Designing a minibinder for the head-tail adaptor protein

An arginine stands out on the target, the head-tail adaptor protein. It sits in a strongly basic loop near the N-terminus, where helices 1 and 2 of a 91-residue minibinder both reach it.

Target sequence: MPLKRKRKAQTLADGVADFYRELEGRKTPFGAVVAPRGVDDMDFIARLHFSLESKRERDFDFADQRGFTLAQKIKCHLVPCIDSSCRAVIDGALYSVAYIDEDRPFMYLYLDGGAPLGEVGCDGADS

Starting binder sequence: SAAAIAELEANYTVILSNMLRSYAQDDFEDDEGPPTEEQIQEVFDQAMEEQEEPLYKDGREAGLSEEEIEALYEKLQELQGEKFIEWLAQQ

The predicted pose of the binder on its target:
């Protein structure tokens, strides 16, 4: 029997995702809830390389059942510090980790959101 | 910096350990007897090759020199090789 690799090389080369956790109870000192203005309002956790995964019909059905909008589905290596409380930044867009499907040595992240970070404020409007 | 090196080492230790164990479980079936040295080396080489470019990219982003990244990669190779052999012997 010839000795051959039984799998294709797994490259996670479609991009990088920076993962953050929002500060607990993100509020002003007076108790008002504050939306994140950018990554400075969050604690950095990890940077992971990913590949984009095809979003199948049943993935959209799954998201609908769970009450989130599937903006991206990514494959990256499984690390224990990433959970559904995390936010991910990819190409300047902010996502929430809505669901994690662990399939060692990988995890598949179902990402909700995708709003550009720099567009939450009015830059360059009248002074 | 030493903190950036330690953080990358810890992260890639987890990634590589998971990869190696999963690849070995997929490739080394129980009813085929122990894997050969060539089979073990091939699994190990594949995992390391897959992580070389990501590690260098992460190292550059963290501000490490090429020499620091190369040293970290070589350290991971040595440590992960020893851990993999040790883990296989327990199976």
């Amino acid at each position: 029997m010839p000795l051959k690799r039984k799998r294709k090389a797994q490259t996670l080369a479609d991009g990088v995702a920076d993962f953050y956790r929002e500060l607990e109870g993100r509020k002003t000192p007076f108790g008002a809830v504050v939306a994140p203005r950018g990554v400075d309002d969050m604690d950095f956790i990890a940077r992971l390389h990913f590949s984009l995964e095809s979003k199948r019909e049943r993935d959209f059905d799954f998201a609908d059942q769970r009450g989130f909008t599937l903006a991206q589905k990514i494959k990256c290596h499984l690390v224990p510090c990433i959970d559904s409380s995390c936010r991910a930044v990819i190409d300047g867009a902010l996502y929430s980790v809505a669901y994690i499907d662990e399939d060692r040595p990988f995890m598949y992240l179902y990402l909700d959101g995708g709003a550009p970070l720099g567009e939450v404020g009015c830059d360059g409007a009248d002074s | 910096s030493a903190a950036a090196i330690a953080e990358l080492e810890a992260n890639y230790t987890v990634i590589l350990s998971n990869m190696l164990r999963s690849y070995a479980q997929d490739d080394f079936e129980d009813d085929e007897g122990p894997p050969t040295e060539e089979q073990i080396q091939e699994v190990f080489d594949q995992a390391m090759e897959e992580q070389e470019e990501p590690l260098y990219k992460d190292g550059r982003e963290a501000g490490l020199s090429e020499e620091e990244i190369e040293a970290l990669y070589e350290k991971l190779q040595e440590l992960q090789g020893e851990k993999f052999i040790e883990w296989l012997a327990q199976q």

That arginine is target Arg7. Below, target residues are always marked as such, and all other residues and edits belong to the binder. Every structure and every effect on binding is computed, not measured.

Round 1. Problem: What is the predicted verdict on Y23M? Solution: Unfavourable, with much weaker predicted binding. Tyr23, in helix 1, lies against target Arg7 and makes a backbone hydrogen bond to it. With methionine, no reliable binding arrangement emerges, which suggests that a flexible chain cannot replace the flat ring as a support for the arginine.

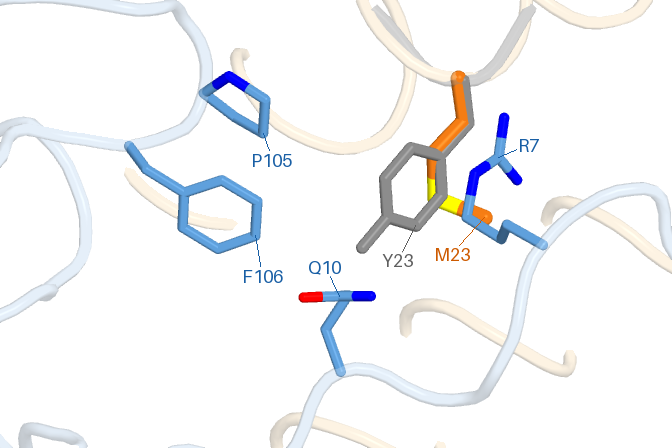
Y23M overlaid on the earlier pose, with the old side chain gray, the new one orange, and target Arg7, Gln10, Pro105 and Phe106 blue. The close-ups each come from a single predicted structure, whose polar contacts are dashed; only those that persist from model to model count as bonds in the text.

Round 2. Problem: How does predicted affinity change with Q51F? Solution: It falls. Gln51, in helix 2, hydrogen-bonds to target His77, whereas phenylalanine only rests against it. Asn11 gains contact with target Arg47, but the hydrogen bonds from Asn18 to target Leu78 and from Asp27 to target Lys6 disappear. The ring may be bulky enough to disturb the fit.

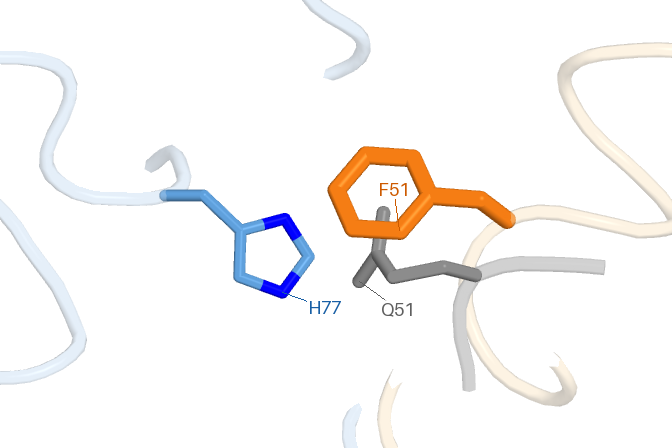
Q51F beside target His77.

Round 3. Problem: Is the P54I variant expected to hold the target as well as before? Solution: No, far less well. Pro54, in helix 2, sits against target His49 and makes a backbone hydrogen bond to it. The isoleucine variant cannot be placed with confidence, perhaps because this spot depends on proline's compact ring or the backbone shape it imposes.

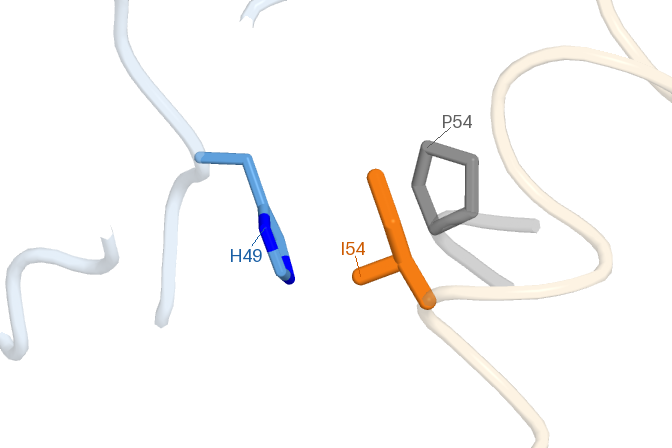
P54I beside target His49.

Round 4. Problem: Which way does predicted affinity move with Q51N? Solution: Upward, making this the best design so far. The shorter amide gives up the hydrogen bond to target His77, and Asn18 loses its bond to target Leu78. Meanwhile Asn11 meets target Arg47, and Glu32 forms a salt bridge with target Lys6. Any benefit therefore seems indirect. Q51N is carried forward.

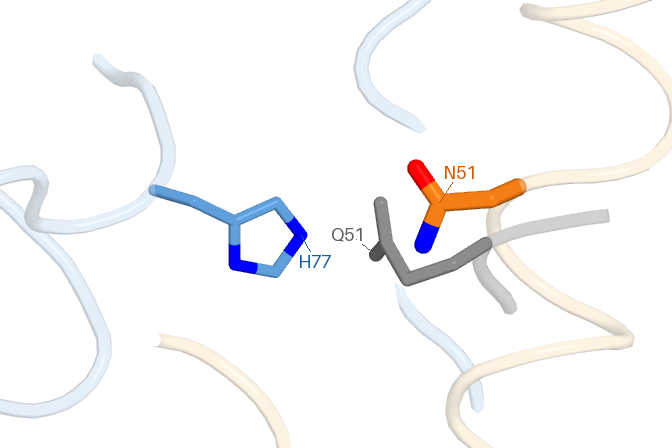
Q51N with target His77.

Round 5. Problem: Is the E38M/E42D variant likely to gain or lose affinity? Solution: Likely to lose it. In helix 2, Glu42 forms a salt bridge with target Arg5, while Glu38 has no stable partner. Both replacements merely graze target Leu3, and Glu32 parts from target Lys6. Lost charge pairing is a plausible cause, though the two edits cannot be separated.

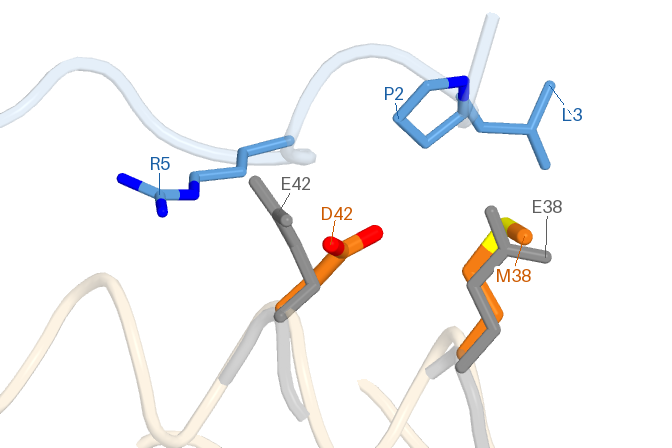
E38M/E42D with target Pro2, Leu3 and Arg5.

Round 6. Problem: What is the computed verdict on E61R? Solution: Strongly unfavourable for predicted binding. Glu61, in helix 2, forms a salt bridge with target Arg47. The edit puts two positive side chains close together, probably turning attraction into repulsion.

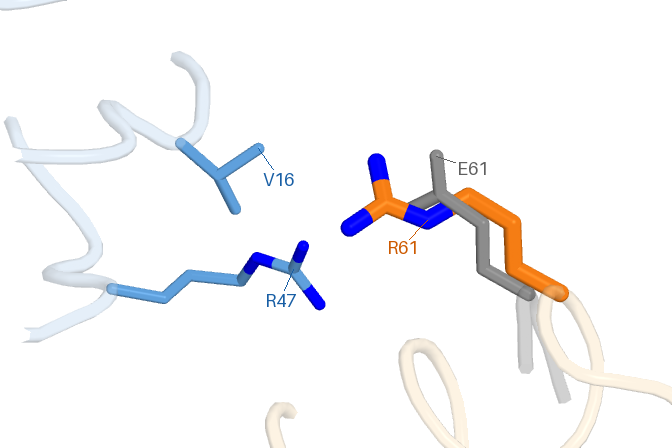
E61R with target Val16 and Arg47.

Round 7. Problem: What happens to predicted affinity with Q46W? Solution: It falls sharply. Gln46, in helix 2, lies against target Arg5 and Arg7 and hydrogen-bonds to the latter's backbone. Tryptophan leaves the binder without a convincing placement. Its large ring is probably a poor substitute for a slim amide against this polar loop.

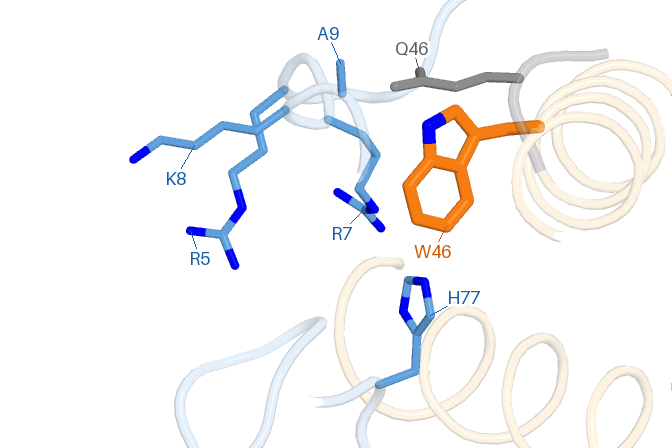
Q46W with target Arg5, Arg7, Lys8, Ala9 and His77.

Round 8. Problem: Is the E61L variant predicted to keep its hold on the target? Solution: No, it holds on far less well. Leucine cannot reproduce the salt bridge from Glu61 to target Arg47, and the modelled complex becomes unreliable. The cause could be the missing charge or the arrival of a bulky, greasy group beside arginine.

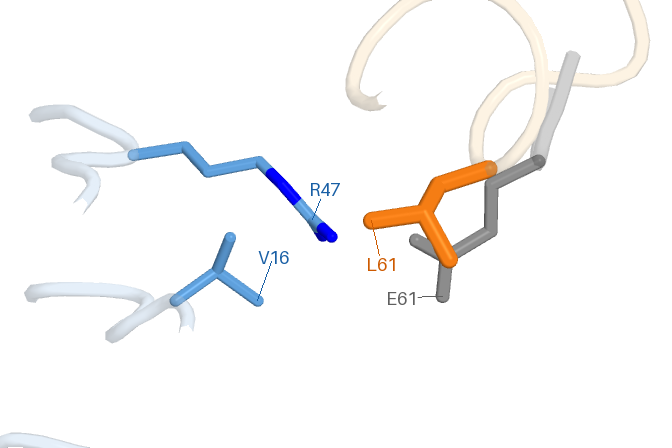
E61L overlaid on the earlier pose, with target Val16 and Arg47.

Round 9. Problem: In which direction does E38R move modelled affinity? Solution: Downward. Unlike Glu38, the arginine settles against target Leu3, and Glu50 gains contact with target Gln10. However, Glu32 loses its salt bridge to target Lys6, and Gln46 its bond to the backbone of target Arg7. Added positive charge may suit this basic stretch poorly.

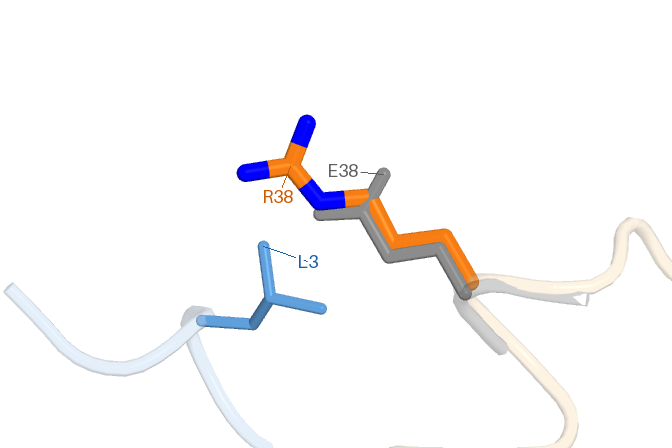
E38R beside target Leu3.

Round 10. Problem: Is D31L likely to add affinity or cost it? Solution: Likely to add it, so D31L joins Q51N in the best design so far. Neither residue at this loop position makes lasting contact with the target. Glu29 gains a salt bridge to target Arg104, while Gln25 loses its hydrogen bond there and Glu32 lets go of target Lys6. The loop may settle differently, but the contacts do not clearly explain the gain.

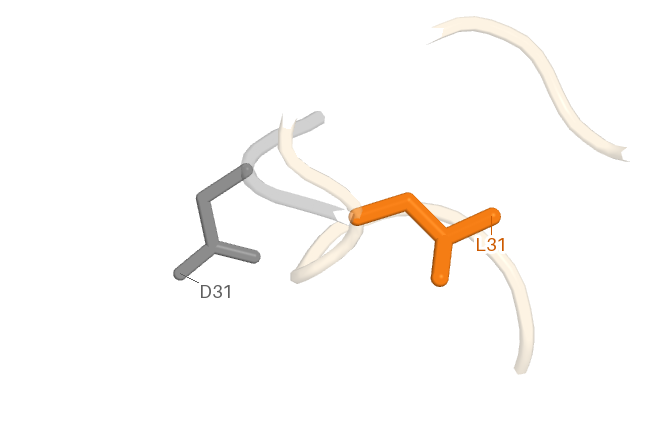
D31L, with no target residue close enough to be drawn.

Round 11. Problem: What verdict does the prediction give N11D/D27E? Solution: Unfavourable, with far weaker binding expected. In helix 1, Asn11 hydrogen-bonds to the backbone of target Arg47, while Asp27 touches target Lys6 and pairs with target Arg7. The variant finds no dependable pose. Losing the amide donor at 11 or lengthening the acid at 27 could each be responsible.

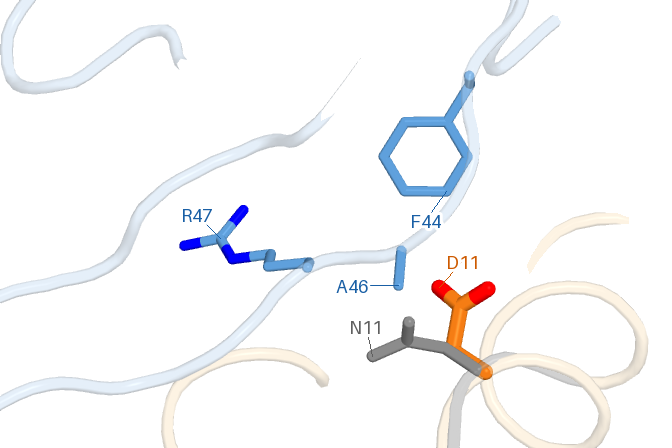
N11D overlaid on the earlier pose, with target Phe44, Ala46 and Arg47.

Round 12. Problem: How does predicted affinity respond to P54T? Solution: It drops steeply. Threonine touches target His49 as proline does, and Ile15 gains contact with target His77, but Asp26 and Glu29 both lose their salt bridges to target Arg104. Together with P54I, this suggests that proline helps position the binder beyond its own contact.

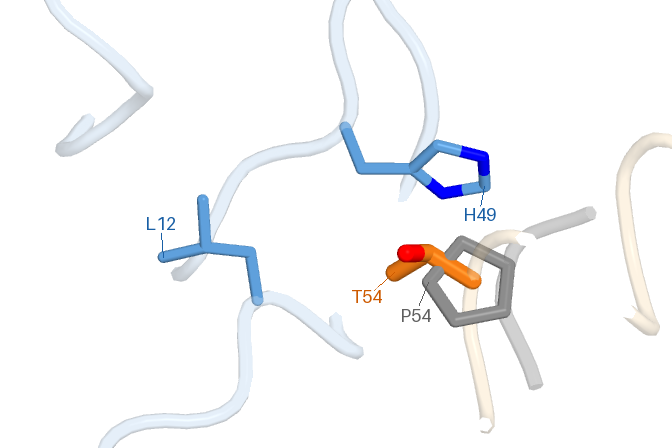
P54T with target Leu12 and His49.

Round 13. Problem: Should the Y12L variant be expected to hold on as well as before? Solution: No, its predicted hold is much weaker. Tyr12, in helix 1, only brushes target His49, yet with leucine the binder has no trustworthy placement. So slight a contact does not explain the loss; the ring may instead support the binder's own fold.

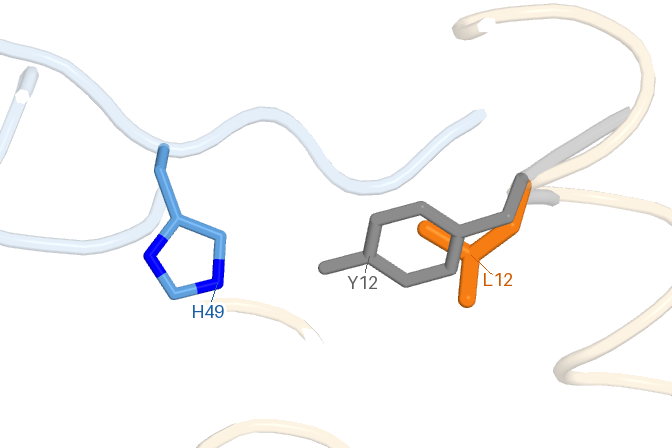
Y12L overlaid on the earlier pose, with target His49.

Round 14. Problem: Where does computed affinity go with A10R/N51Q? Solution: Upward, and both edits enter the best design so far. Ala10, in helix 1, has no stable contact, whereas arginine hydrogen-bonds to the backbone of target Ile45, and nearby Glu7 now meets target Phe44. Position 51 returns to glutamine, which just grazes target His77. The new bond is an appealing explanation, but A10R is not tested alone.

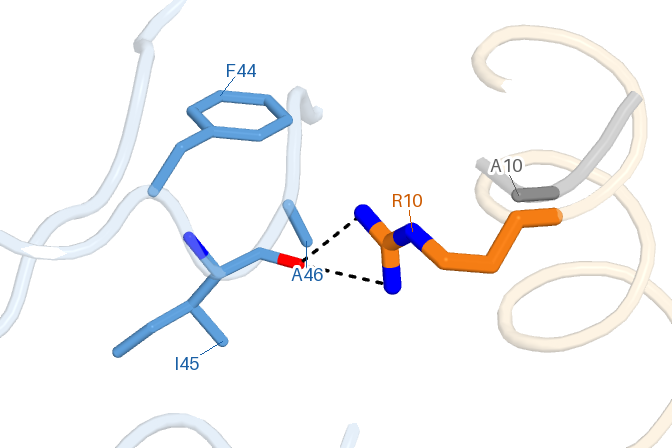
A10R with target Phe44, Ile45 and Ala46.

Round 15. Problem: What is the modelled verdict on E49D? Solution: Very unfavourable for predicted binding. Neither acid at this helix 2 position holds a target residue. Elsewhere, Glu50 loses its bond to the backbone of target Gln10 and Asp58 its salt bridge to target Arg47, although Asp27 gains one with target Arg5. Aspartate is a poorer helix former than glutamate and may unsettle helix 2.

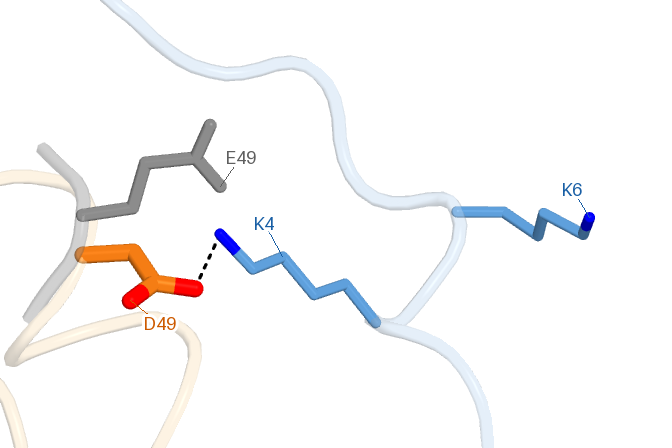
E49D with target Lys4 and Lys6.

Round 16. Problem: What change in predicted affinity follows Y12F/E61A? Solution: It holds about steady, and the edits are not kept. Phenylalanine drops the faint contact with target His49, alanine gives up the salt bridge to target Arg47, and Lys57 now meets target His49. Unless the edits offset each other, that bridge is dispensable, so E61R and E61L may suffer mainly from what they introduce. At position 12, a ring without the hydroxyl appears sufficient.

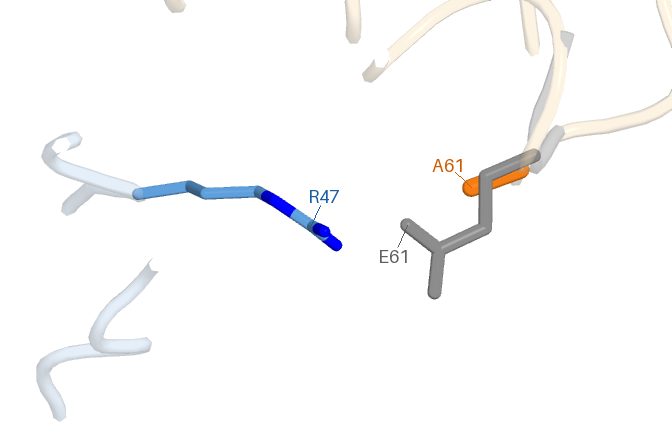
E61A beside target Arg47.

Round 17. Problem: Does the Q46Y/P54N variant hold the target as well in the prediction? Solution: No, it holds on less well. Tyrosine trades the hydrogen bond to target Arg7 for glancing contacts, while Asn54 stays against target His49. The binder shifts, bringing Asn18 to target Val79 and Cys81 and taking Ser22 off target Arg104 and Pro105. Neither edit can be blamed alone.

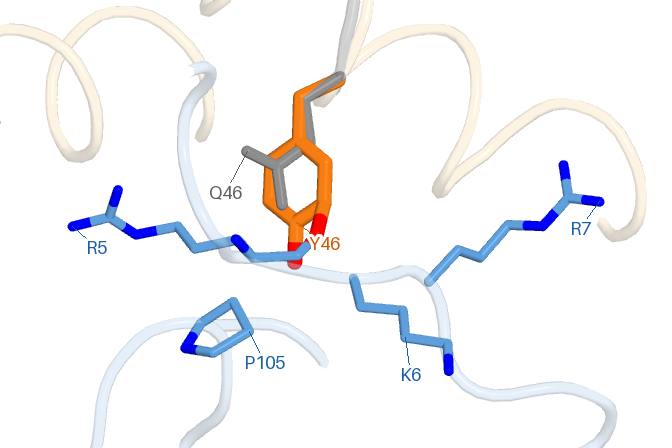
Q46Y with target Arg5, Lys6, Arg7 and Pro105, the old binder overlaid on the new pose.

Round 18. Problem: Which way does D26N send predicted affinity? Solution: Far downward. Asp26, in helix 1, forms a salt bridge with target Arg104, whereas asparagine only skims target Arg7. The bridge from Glu29 to target Arg104 goes too, despite new packing elsewhere. Since the two side chains are nearly the same size, charge is probably what matters.

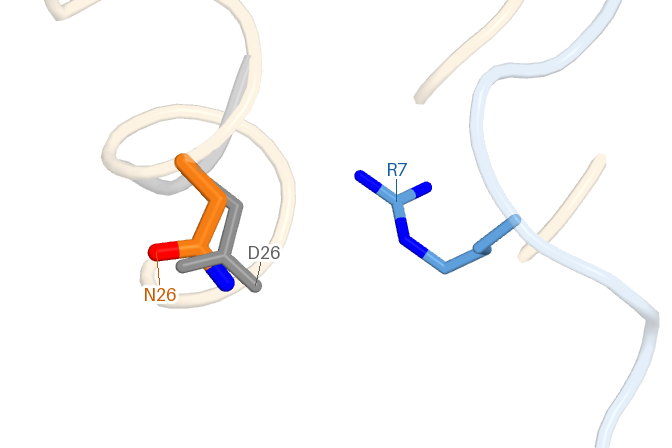
D26N with target Arg7, the old binder overlaid on the new pose.

Round 19. Problem: Is a gain or a loss of affinity likely with Q25E? Solution: A large loss is likely. Gln25, in helix 1, rests against target Arg104. Glutamate forms a salt bridge there, but Asp26 and Glu29 lose theirs, and Asn11 loses its bond to the backbone of target Arg47. The added acid seems to compete with its neighbours for the same arginine.

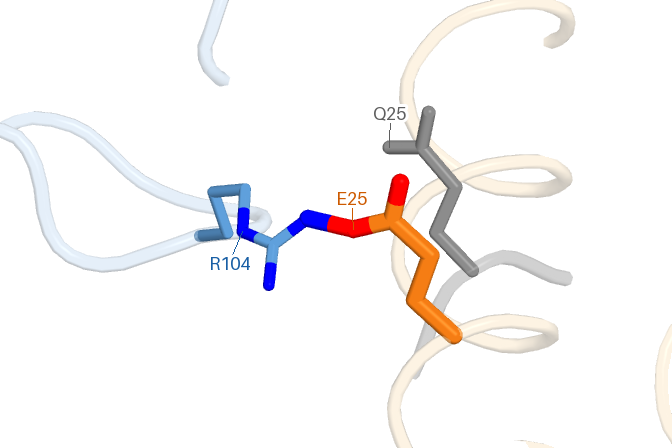
Q25E beside target Arg104.

The best design overall comes from round 14. It differs from the start by A10R/D31L, since position 51 is back to glutamine. Its interface is modelled with confidence, and its predicted binding is far better than the start's.

Final binder sequence: SAAAIAELERNYTVILSNMLRSYAQDDFEDLEGPPTEEQIQEVFDQAMEEQEEPLYKDGREAGLSEEEIEALYEKLQELQGEKFIEWLAQQ

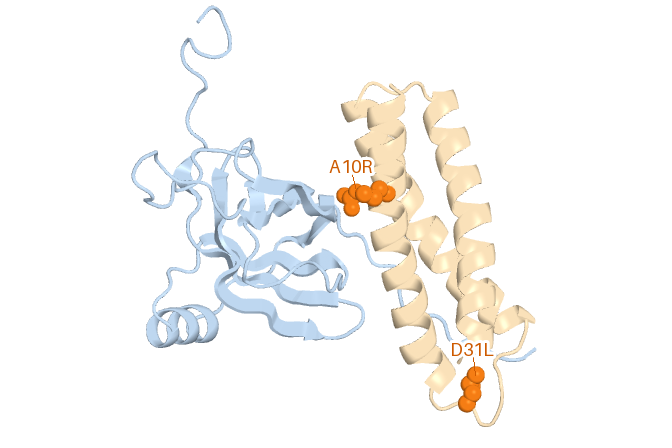
The final complex, with the target pale blue, the binder pale orange and the side chains that differ from the start as orange spheres.

The predictions favour a binder that meets this target's arginines with carefully placed acids: Asp26 and Glu29 at target Arg104, Asp27 at target Arg7, and Asp58 at target Arg47. Target Arg7 also appears to want the aromatic Tyr23 and the slim, polar Gln46. Arg10, Asn11 and Glu50 supply hydrogen bonds to the target's backbone, while the nonpolar Ile15, Met19 and Pro54 cover target Leu48, His77 and His49, respectively. Away from firm contact, the predictions favour an aromatic ring at 12, leucine over aspartate at 31, and glutamate over aspartate at 49.

They weigh against replacing Pro54, neutralising Asp26, adding an acid at 25, placing arginine at 38, or putting large rings at 46 or 51. At 61, they accept glutamate, or alanine alongside Y12F, but strongly disfavour arginine and leucine.